# Fitting a nanobody to a winged helix

A phenylalanine sits at the end of one of this target's helices, with an aspartate in the loop just beyond. The target is an ArnR1-like winged helix-turn-helix domain-containing protein, possibly just one domain of it, and the binder is a nanobody.

Target: MALSKTQTKRLGGILTLMFGDDIPSDLLTTLITDGYIKVNGQKYDLTEKGLDEKNRLCTLAGLNIMYSSEKKETLK

Starting nanobody: QVQLQESGGGLVQAGGSLRLSCAVSGSSVSPDYMGWYRQAPGKQREFVASIPFGIFIFYRDSVKGRFTISRDNAKNTVYLQMNSLKPEDTAVYYCNAKIAIDLGRGNILGYWGQGTQVTVSS

Predicted starting complex, target first:
């Protein structure tokens, strides 16, 4: 099952914010308003809803997004 | 050491095109995140385009439809094709790469290039 354009922007936006990088301001506002992201000082944190949505959308898209620490330990 | 090498900047007339390149060296694994930022004199650095995980693509609204970000994994290089350039696009363009050590805990290694000047004359 392929993600919709809205789901793709949502997932990509959440993941980009987890990297600590910028996303378009209208997307950021939407993620905050919809309850996926919350402001924590000058940073953004994933809410429980945001974490659940990230996991759900990764599963729907068939994405296996591994953390670099895990990959570095297993790379040859 | 991960290093980023930018190229392709220059002077171009309004309406023209440029293609920026950012080659990543010093890593056996491609970075998880690649993006372009720009900074004009007296302004803060601003987001232009990104290609998280090689499959998501975001653009700043003012460049959408004119700029295209792409990635060549075999060359470990990200590109920014800039069409229909405007004087407002004049800036130093910076390449950014990130490797997530532990993304859930926010442990990320980030790298910046030295920048390449793009000047668009009217």
């Amino acid at each position: 099952m392929a993600l919709s354009k809205t789901q793709t922007k949502r997932l990509g936006g959440i993941l980009t914010l987890m990297f600590g990088d910028d996303i378009p301001s209208d997307l950021l506002t939407t993620l905050i308003t919809d309850g996926y992201i919350k402001v924590n000082g000058q940073k953004y944190d994933l809410t429980e809803k945001g974490l659940d949505e990230k996991n759900r959308l990764c599963t729907l898209a068939g994405l296996n997004i591994m953390y670099s620490s895990e990959k570095k330990e297993t790379l040859k | 050491q991960v290093q980023l090498q930018e190229s392709g900047g220059g002077l171009v007339q309004a309406g023209g095109s440029l293609r920026l390149s950012c080659a990543v060296s010093g890593s056996s694994v491609s970075p998880d995140y690649m993006g372009w930022y720009r900074q004009a004199p007296g302004k803060q650095r601003e987001f232009v385009a990104s290609i998280p995980f090689g499959i998501f693509i975001f653009y700043r609204d003012s460049v959408k439809g004119r700029f295209t970000i792409s990635r060549d994994n075999a060359k470990n290089t990200v590109y920014l094709q800039m069409n229909s350039l405007k004087p407002e696009d004049t800036a130093v363009y910076y390449c950014n790469a990130k490797i997530a050590i532990d993304l859930g805990r926010g442990n990320i290694l980030g790298y910046w290039g030295q920048g390449t000047q793009v000047t668009v004359s009217s």

Every structure and binding outcome here is computed from modelled complexes, not measured. Numbering is sequential along each chain, not by an antibody scheme. Each mutant alters the nanobody and is compared with the baseline, the best design so far.

## 1. D32Q and F58S

The starting nanobody has no reliable pose, so the contacts of its Asp32 (CDR1) and Phe58 (CDR2) are unknown. Is this mutant a stronger or weaker binder?

Prediction: Weaker. Removing a charge and an aromatic ring leaves the pose unsettled, with no contacts to interpret.

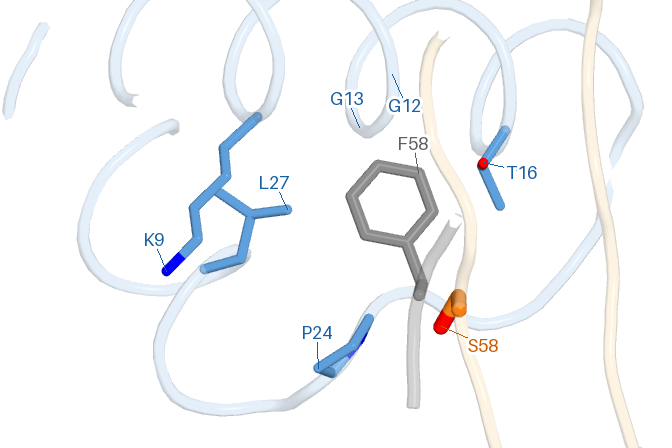
F58S near target Gly12, Pro24 and Leu27, with the old side chain gray, the new one orange and the target blue. Dashes in these pictures mark polar contacts in a single prediction; the discussion ignores those that don't recur across predictions.

## 2. F53M and F58H

Two CDR2 phenylalanines, their partners unknown, become flexible methionine and polar histidine. Does binding drop?

Prediction: Yes, it drops. The pose remains too uncertain to say why.

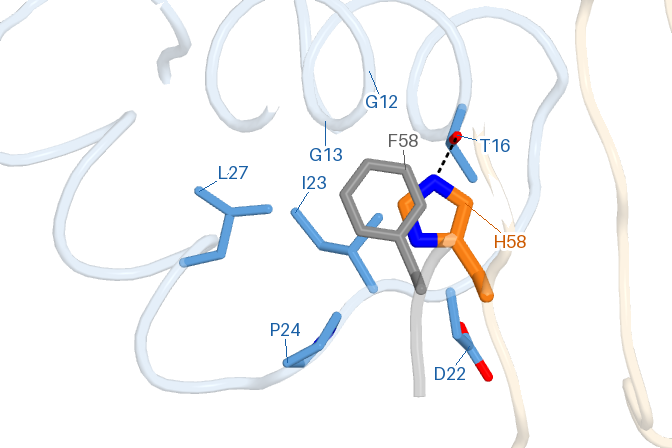
F58H near target Thr16, Pro24 and Leu27.

## 3. K98Y and I101S

In CDR3, also without a dependable placement, Lys98 gives up its charge and Ile101 its greasy bulk. Pick the word: stronger or weaker?

Prediction: Weaker. With still no trustworthy pose, the starting design remains the baseline.

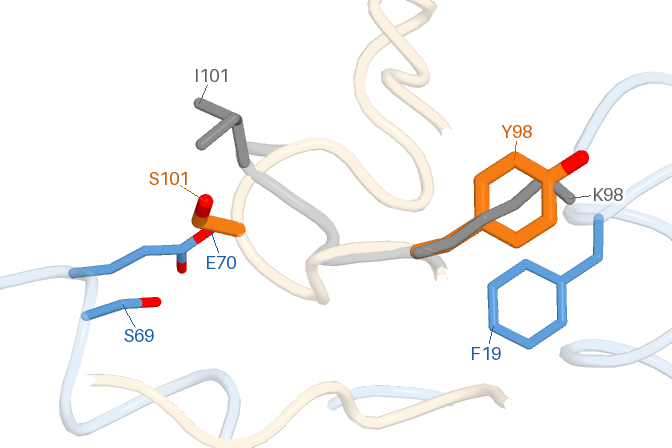
K98Y and I101S with target Phe19, Ser69 and Glu70.

## 4. Y33K and P52I

Neither Tyr33 (CDR1) nor Pro52 (CDR2) has known contacts. Would skipping this mutant mean missing a better binder?

Prediction: Yes, it binds far better and becomes the baseline. A credible pose appears. Lys33 lies against the target's Phe19 and Asp21, forming a salt bridge with the latter, while Ile52 meets target Leu15, Thr16 and Phe19.

Lysine suits this spot, offering a hydrocarbon stem for the ring and a positive tip for the acid. Isoleucine suits the greasy helix face. Either change, or both, could drive the gain.

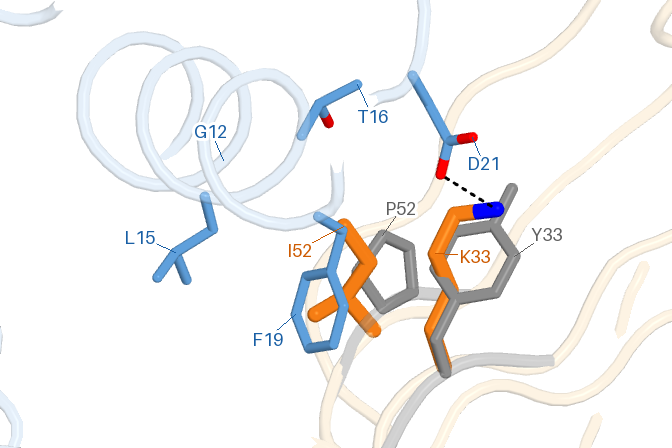
Y33K and P52I with target Leu15, Thr16, Phe19 and Asp21.

## 5. D32T and G54D

The binder's Asp32 rests on target Phe19, while Gly54 in CDR2 has no lasting contact. Which describes this mutant, stronger or weaker?

Prediction: Stronger, and both changes carry forward. Thr32 still meets Phe19, and Asp54 finds no steady partner. The binder's Ile52 actually loses target Thr16, and its Phe53 loses Leu15 and Phe19. Neutral threonine may suit an aromatic neighbour better, but the contacts don't explain the gain.

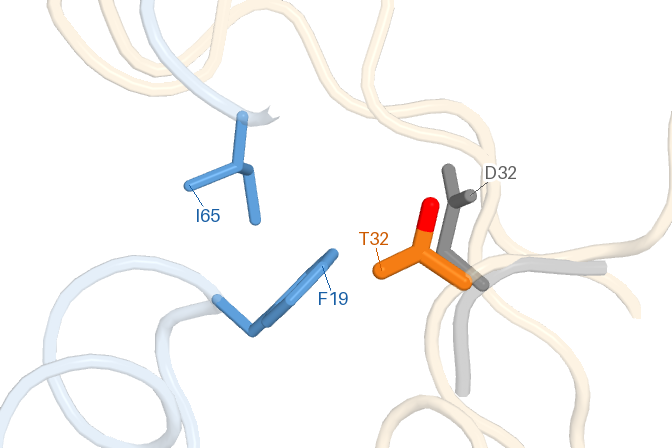
D32T beside target Phe19 and Ile65.

## 6. G104V and I108P

In CDR3, Gly104 grazes target Met18 and Tyr67, and Ile108 leans on Phe19. Does binding fall?

Prediction: Yes, it falls. Val104 makes a backbone hydrogen bond to target Ser68, but Pro108 only brushes Met18 and Phe19. Losing isoleucine's cover over the ring may outweigh the new bonds, which include one from binder Tyr37 to target Asp21.

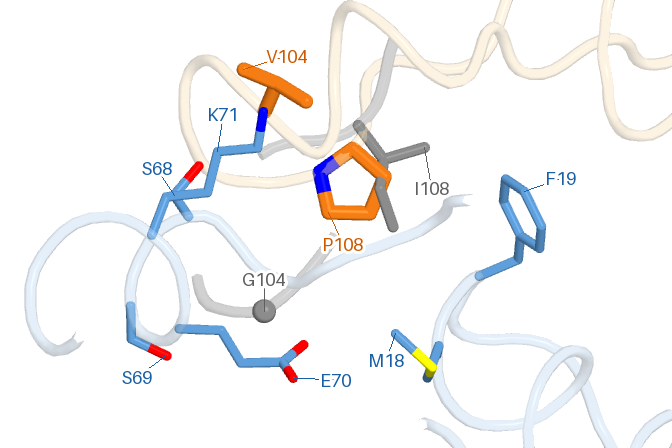
G104V and I108P with target Met18, Phe19 and Ser68.

## 7. T32D and I52T

The binder's Thr32 touches target Phe19, and its Ile52 touches Leu15 and Phe19. Stronger or weaker?

Prediction: Weaker. The pose moves, and the restored Asp32 adds contact with target Tyr67 and hydrogen bonds to Ser68. Smaller, more polar Thr52 keeps Phe19 but loses Leu15. The new bonds may not repay that lost hydrophobic packing.

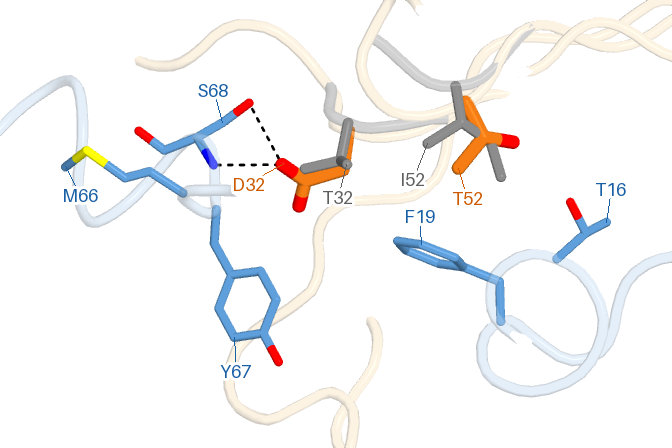
T32D and I52T with target Thr16, Phe19, Tyr67 and Ser68.

## 8. F58L and D102L

The binder's Phe58 spans target Gly12, Pro24 and Leu27, while Asp102 in CDR3 sits near the like-charged target Glu70. If I drop this mutant, do I miss a better binder?

Prediction: No, binding declines sharply. Leu102 removes the repulsion and bonds backbone to backbone with target Met66, but Leu58 holds only Pro24. In the shifted pose, binder Phe56 leaves target Thr8 and Leu11. Glycine leaves an open patch on a helix, which a flat ring probably covers better than leucine.

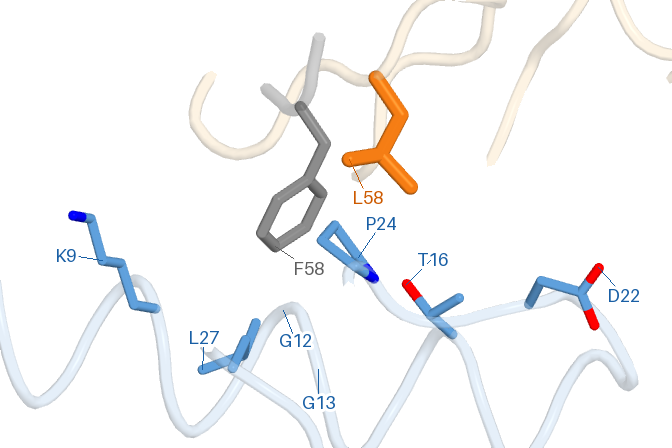
F58L near target Gly12, Pro24 and Leu27.

## 9. A100P and R105Y

In CDR3, Ala100 nestles against target Phe19 and Tyr67, and Arg105 has no regular partner. Is this a stronger binder or a weaker one?

Prediction: A weaker one. Tyr105 reaches target Ser68, but Pro100 loses Tyr67 and binder Leu103 slips off Phe19. Proline's constrained backbone may bend the loop away from its best fit.

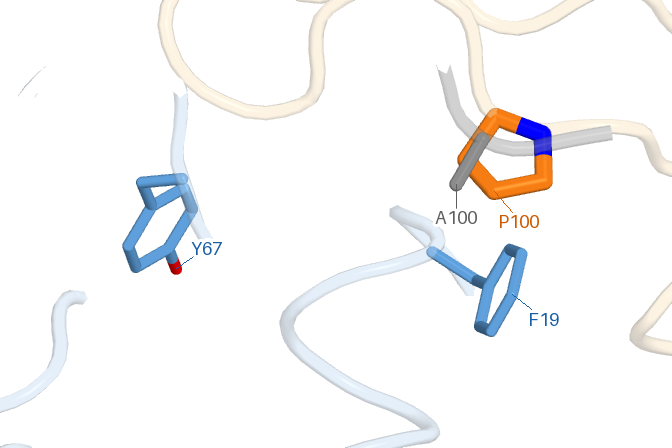
A100P beside target Phe19 and Tyr67.

## 10. F58L and L103I

Again Phe58 starts on target Gly12, Pro24 and Leu27, while the binder's Leu103 contacts Met18, Phe19 and Tyr67. Does binding drop?

Prediction: Yes, steeply. The nanobody repositions, Leu58 keeps only Pro24, and Ile103 keeps only Met18. Isoleucine branches nearer the backbone than leucine, so shape seems to matter here. Both F58L mutants fare badly, though neither isolates that change.

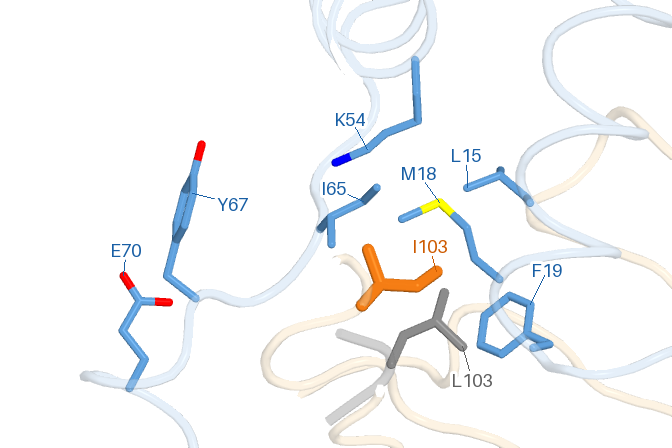
L103I among target Met18, Phe19 and Tyr67.

## 11. T32M, K33M and G104Y

The binder's Thr32 and Lys33 touch target Phe19, Lys33 pairs with Asp21, and Gly104 skims Met18 and Tyr67. Which word fits, stronger or weaker?

Prediction: Much weaker, with no reliable pose left. Methionine resembles lysine's stem but lacks its charge, so the missing salt bridge is a plausible cause. The added bulk at 32 and 104 could also contribute.

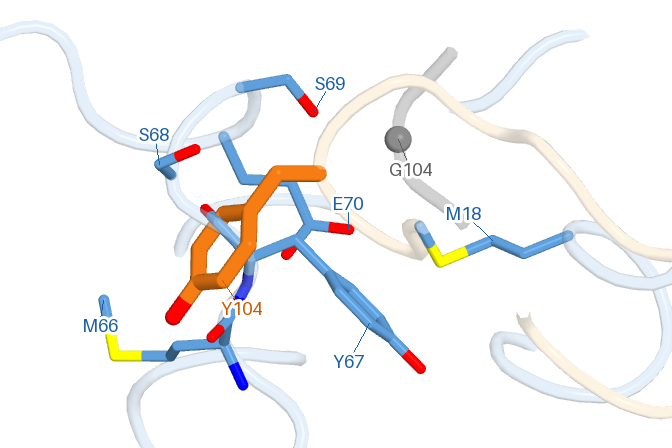
G104Y, overlaid on the baseline pose, near target Met18, Tyr67 and Ser68.

## 12. T32W, K33V and I108F

All three original side chains meet target Phe19, and Lys33 also bridges to Asp21. Would leaving this mutant out cost us a better binder?

Prediction: No, it binds far worse, and the pose becomes uncertain. Valine cannot pair with the acid, and two large rings may crowd Phe19.

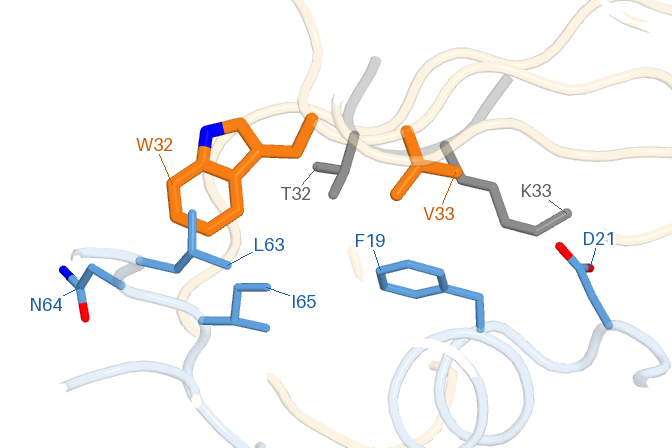
T32W and K33V with target Phe19, Asp21 and Ile65.

## 13. F58W and D102E

The binder's Phe58 covers target Gly12, Pro24 and Leu27, and its Asp102 lies near Glu70. With each side chain enlarged, is binding stronger or weaker?

Prediction: Far weaker. Trp58 keeps those partners and adds a hydrogen bond to target Thr16, while Glu102 grazes Ser68 and Ser69. The contacts don't account for the loss. The bigger ring may fit awkwardly, or the CDR3 loop may need Asp102.

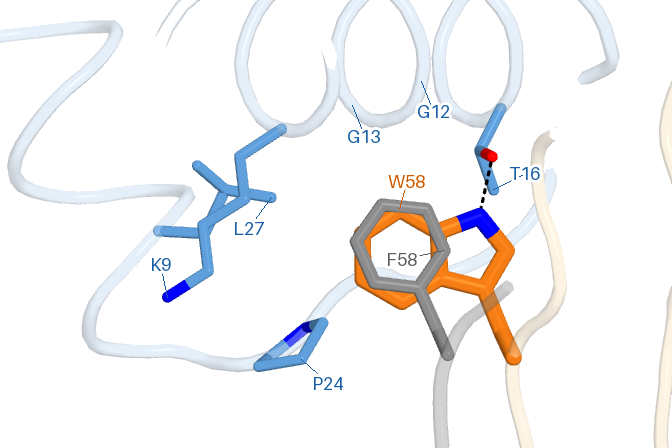
F58W near target Gly12, Thr16, Pro24 and Leu27.

## 14. I52Y and L103S

The binder's Ile52 sits on target Leu15 and Phe19, and its Leu103 on Met18, Phe19 and Tyr67. Does binding suffer?

Prediction: Yes, badly. In an altered pose, Tyr52 trades Leu15 for Thr16 and hydrogen-bonds to target Asp21, while Ser103 has no stable contact. Serine is probably too small and polar to stand in for leucine.

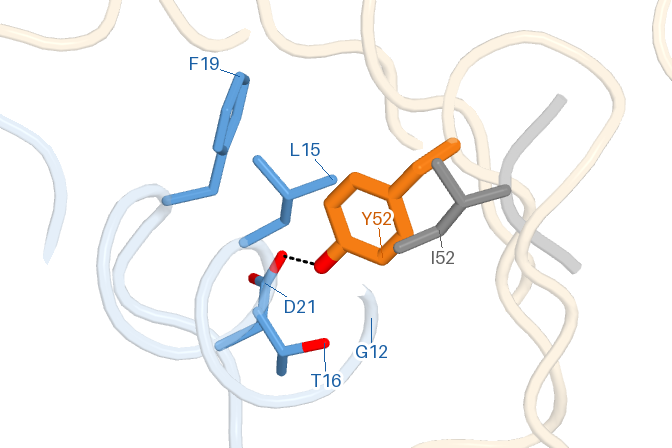
I52Y with target Leu15, Thr16, Phe19 and Asp21.

## 15. K98E and L103K

The binder's Lys98 lies along target Phe19, hydrogen-bonds to its backbone and forms a salt bridge with Asp21. Leu103 occupies the Met18, Phe19 and Tyr67 patch. Stronger or weaker?

Prediction: Much weaker. The pose shifts, Glu98 retains only its packing on Phe19, and Lys103 loses steady contact. Both charges look misplaced: an acid where Asp21 favors a base, and a base on a hydrophobic patch.

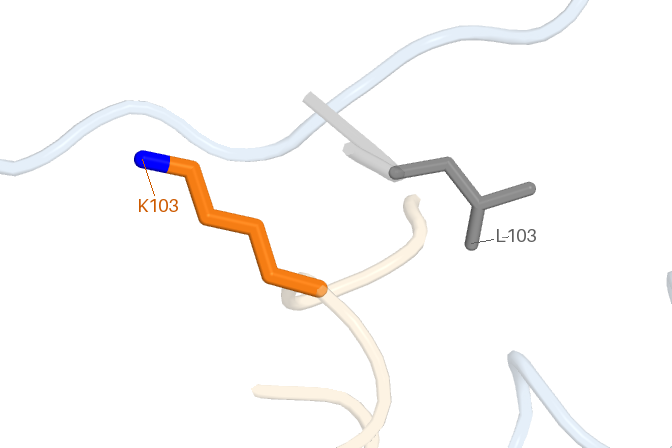
L103K, with no target residue near enough to draw.

## 16. K33W, I55V and A100F

Lys33 engages target Phe19 and Asp21, Ile55 in CDR2 touches target Leu63, and Ala100 meets Phe19 and Tyr67. Would discarding this mutant mean missing a better binder?

Prediction: No, binding falls a long way and no dependable pose survives. Phe100 may be too bulky. Every mutant so far that replaces Lys33 loses its pose, which points to that charge, although other changes always come along.

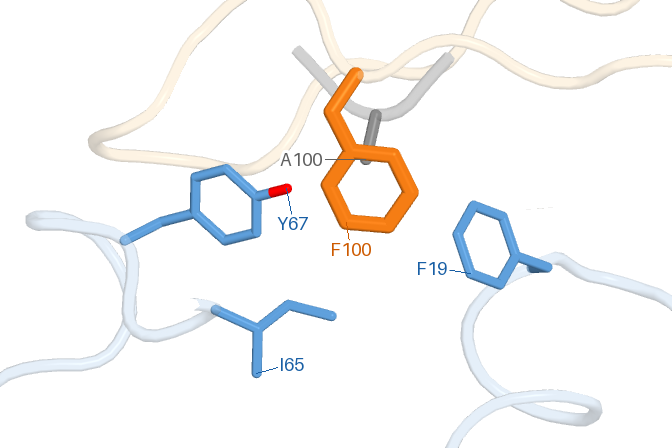
A100F, overlaid on the baseline pose, near target Phe19, Ile65 and Tyr67.

## 17. I99R, G104V and L109P

In CDR3, Ile99 and Leu109 have no steady contacts, and Gly104 only brushes target Met18 and Tyr67. Does this make a stronger binder or a weaker one?

Prediction: A stronger one, and the new baseline. Arg99 grazes target Phe19, Val104 grazes Met18, Tyr67 and Ser68, and Pro109 makes no lasting contact. Elsewhere, binder Tyr37 hydrogen-bonds to target Asp21, Phe53 regains Leu15, and Ala100 moves from Phe19 to Ile65.

The benefit is probably indirect, perhaps a better-shaped loop. G104V also appears in mutant 6, which casts suspicion on I108P for that loss.

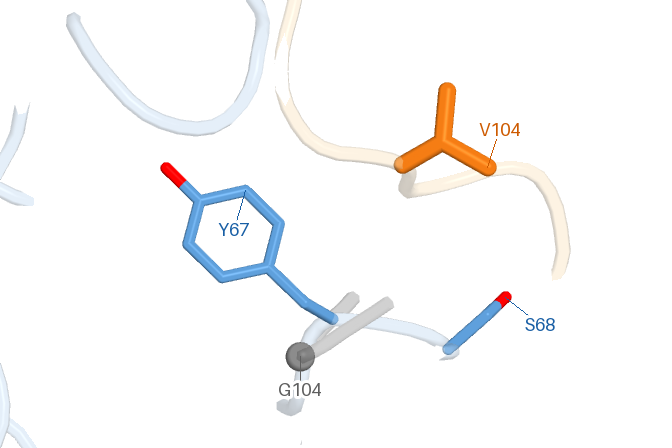
G104V beside target Tyr67 and Ser68.

## 18. F56H, L103R and R105Y

The binder's Phe56 contacts target Thr8, Leu11, Gly12, Leu15 and Leu63. Leu103 meets target Met18, Phe19, Ile65 and Tyr67, with backbone hydrogen bonds to Ser68, and Arg105 rests on Tyr67. Does binding drop?

Prediction: Yes, heavily. The pose changes, leaving His56 on target Lys9 and Gly12, Arg103 on Tyr67 alone, and Tyr105 skimming Leu17, Met18 and Leu46. Making two hydrophobic anchors polar is the likely cost.

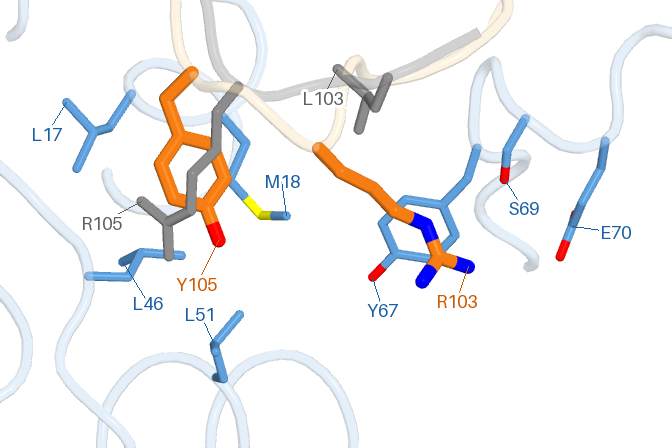
L103R and R105Y with target Leu17, Met18, Leu46 and Tyr67.

## What this target wants

The best design is mutant 17, carrying D32T, Y33K, P52I, G54D, I99R, G104V and L109P. It has a confidently modelled interface and is predicted to bind far better than the start.

Final nanobody: QVQLQESGGGLVQAGGSLRLSCAVSGSSVSPTKMGWYRQAPGKQREFVASIIFDIFIFYRDSVKGRFTISRDNAKNTVYLQMNSLKPEDTAVYYCNAKRAIDLVRGNIPGYWGQGTQVTVSS

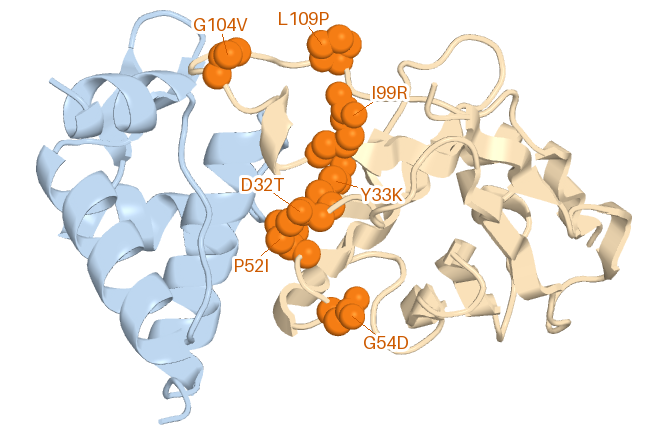
The final complex, with the target pale blue, the binder pale orange and changed side chains as orange spheres.

The predictions favor surrounding the target's Phe19 with the binder's Thr32, Ile52, Leu103, Ile108 and the stems of Lys33 and Lys98. Those lysines also pair with target Asp21, assisted by a hydrogen bond from framework Tyr37.

They also favor a hydrophobic CDR2. Phe53, Ile55 and Phe56 gather around target Leu63, with Phe53 and Phe56 reaching Leu15, while Phe58 covers Gly12, Pro24 and Leu27. In CDR3, small Ala100 fits against target Ile65, Arg105 rests on Tyr67, and leucine at 103 joins hydrophobic packing to backbone bonds with Ser68.

Since changes always come in groups, single-position lessons are inferences. Still, the models argue against removing either lysine's charge, replacing Phe58 or Leu103 even with close relatives, putting proline at 100 or 108, and trading hydrophobic fit for extra hydrogen bonds.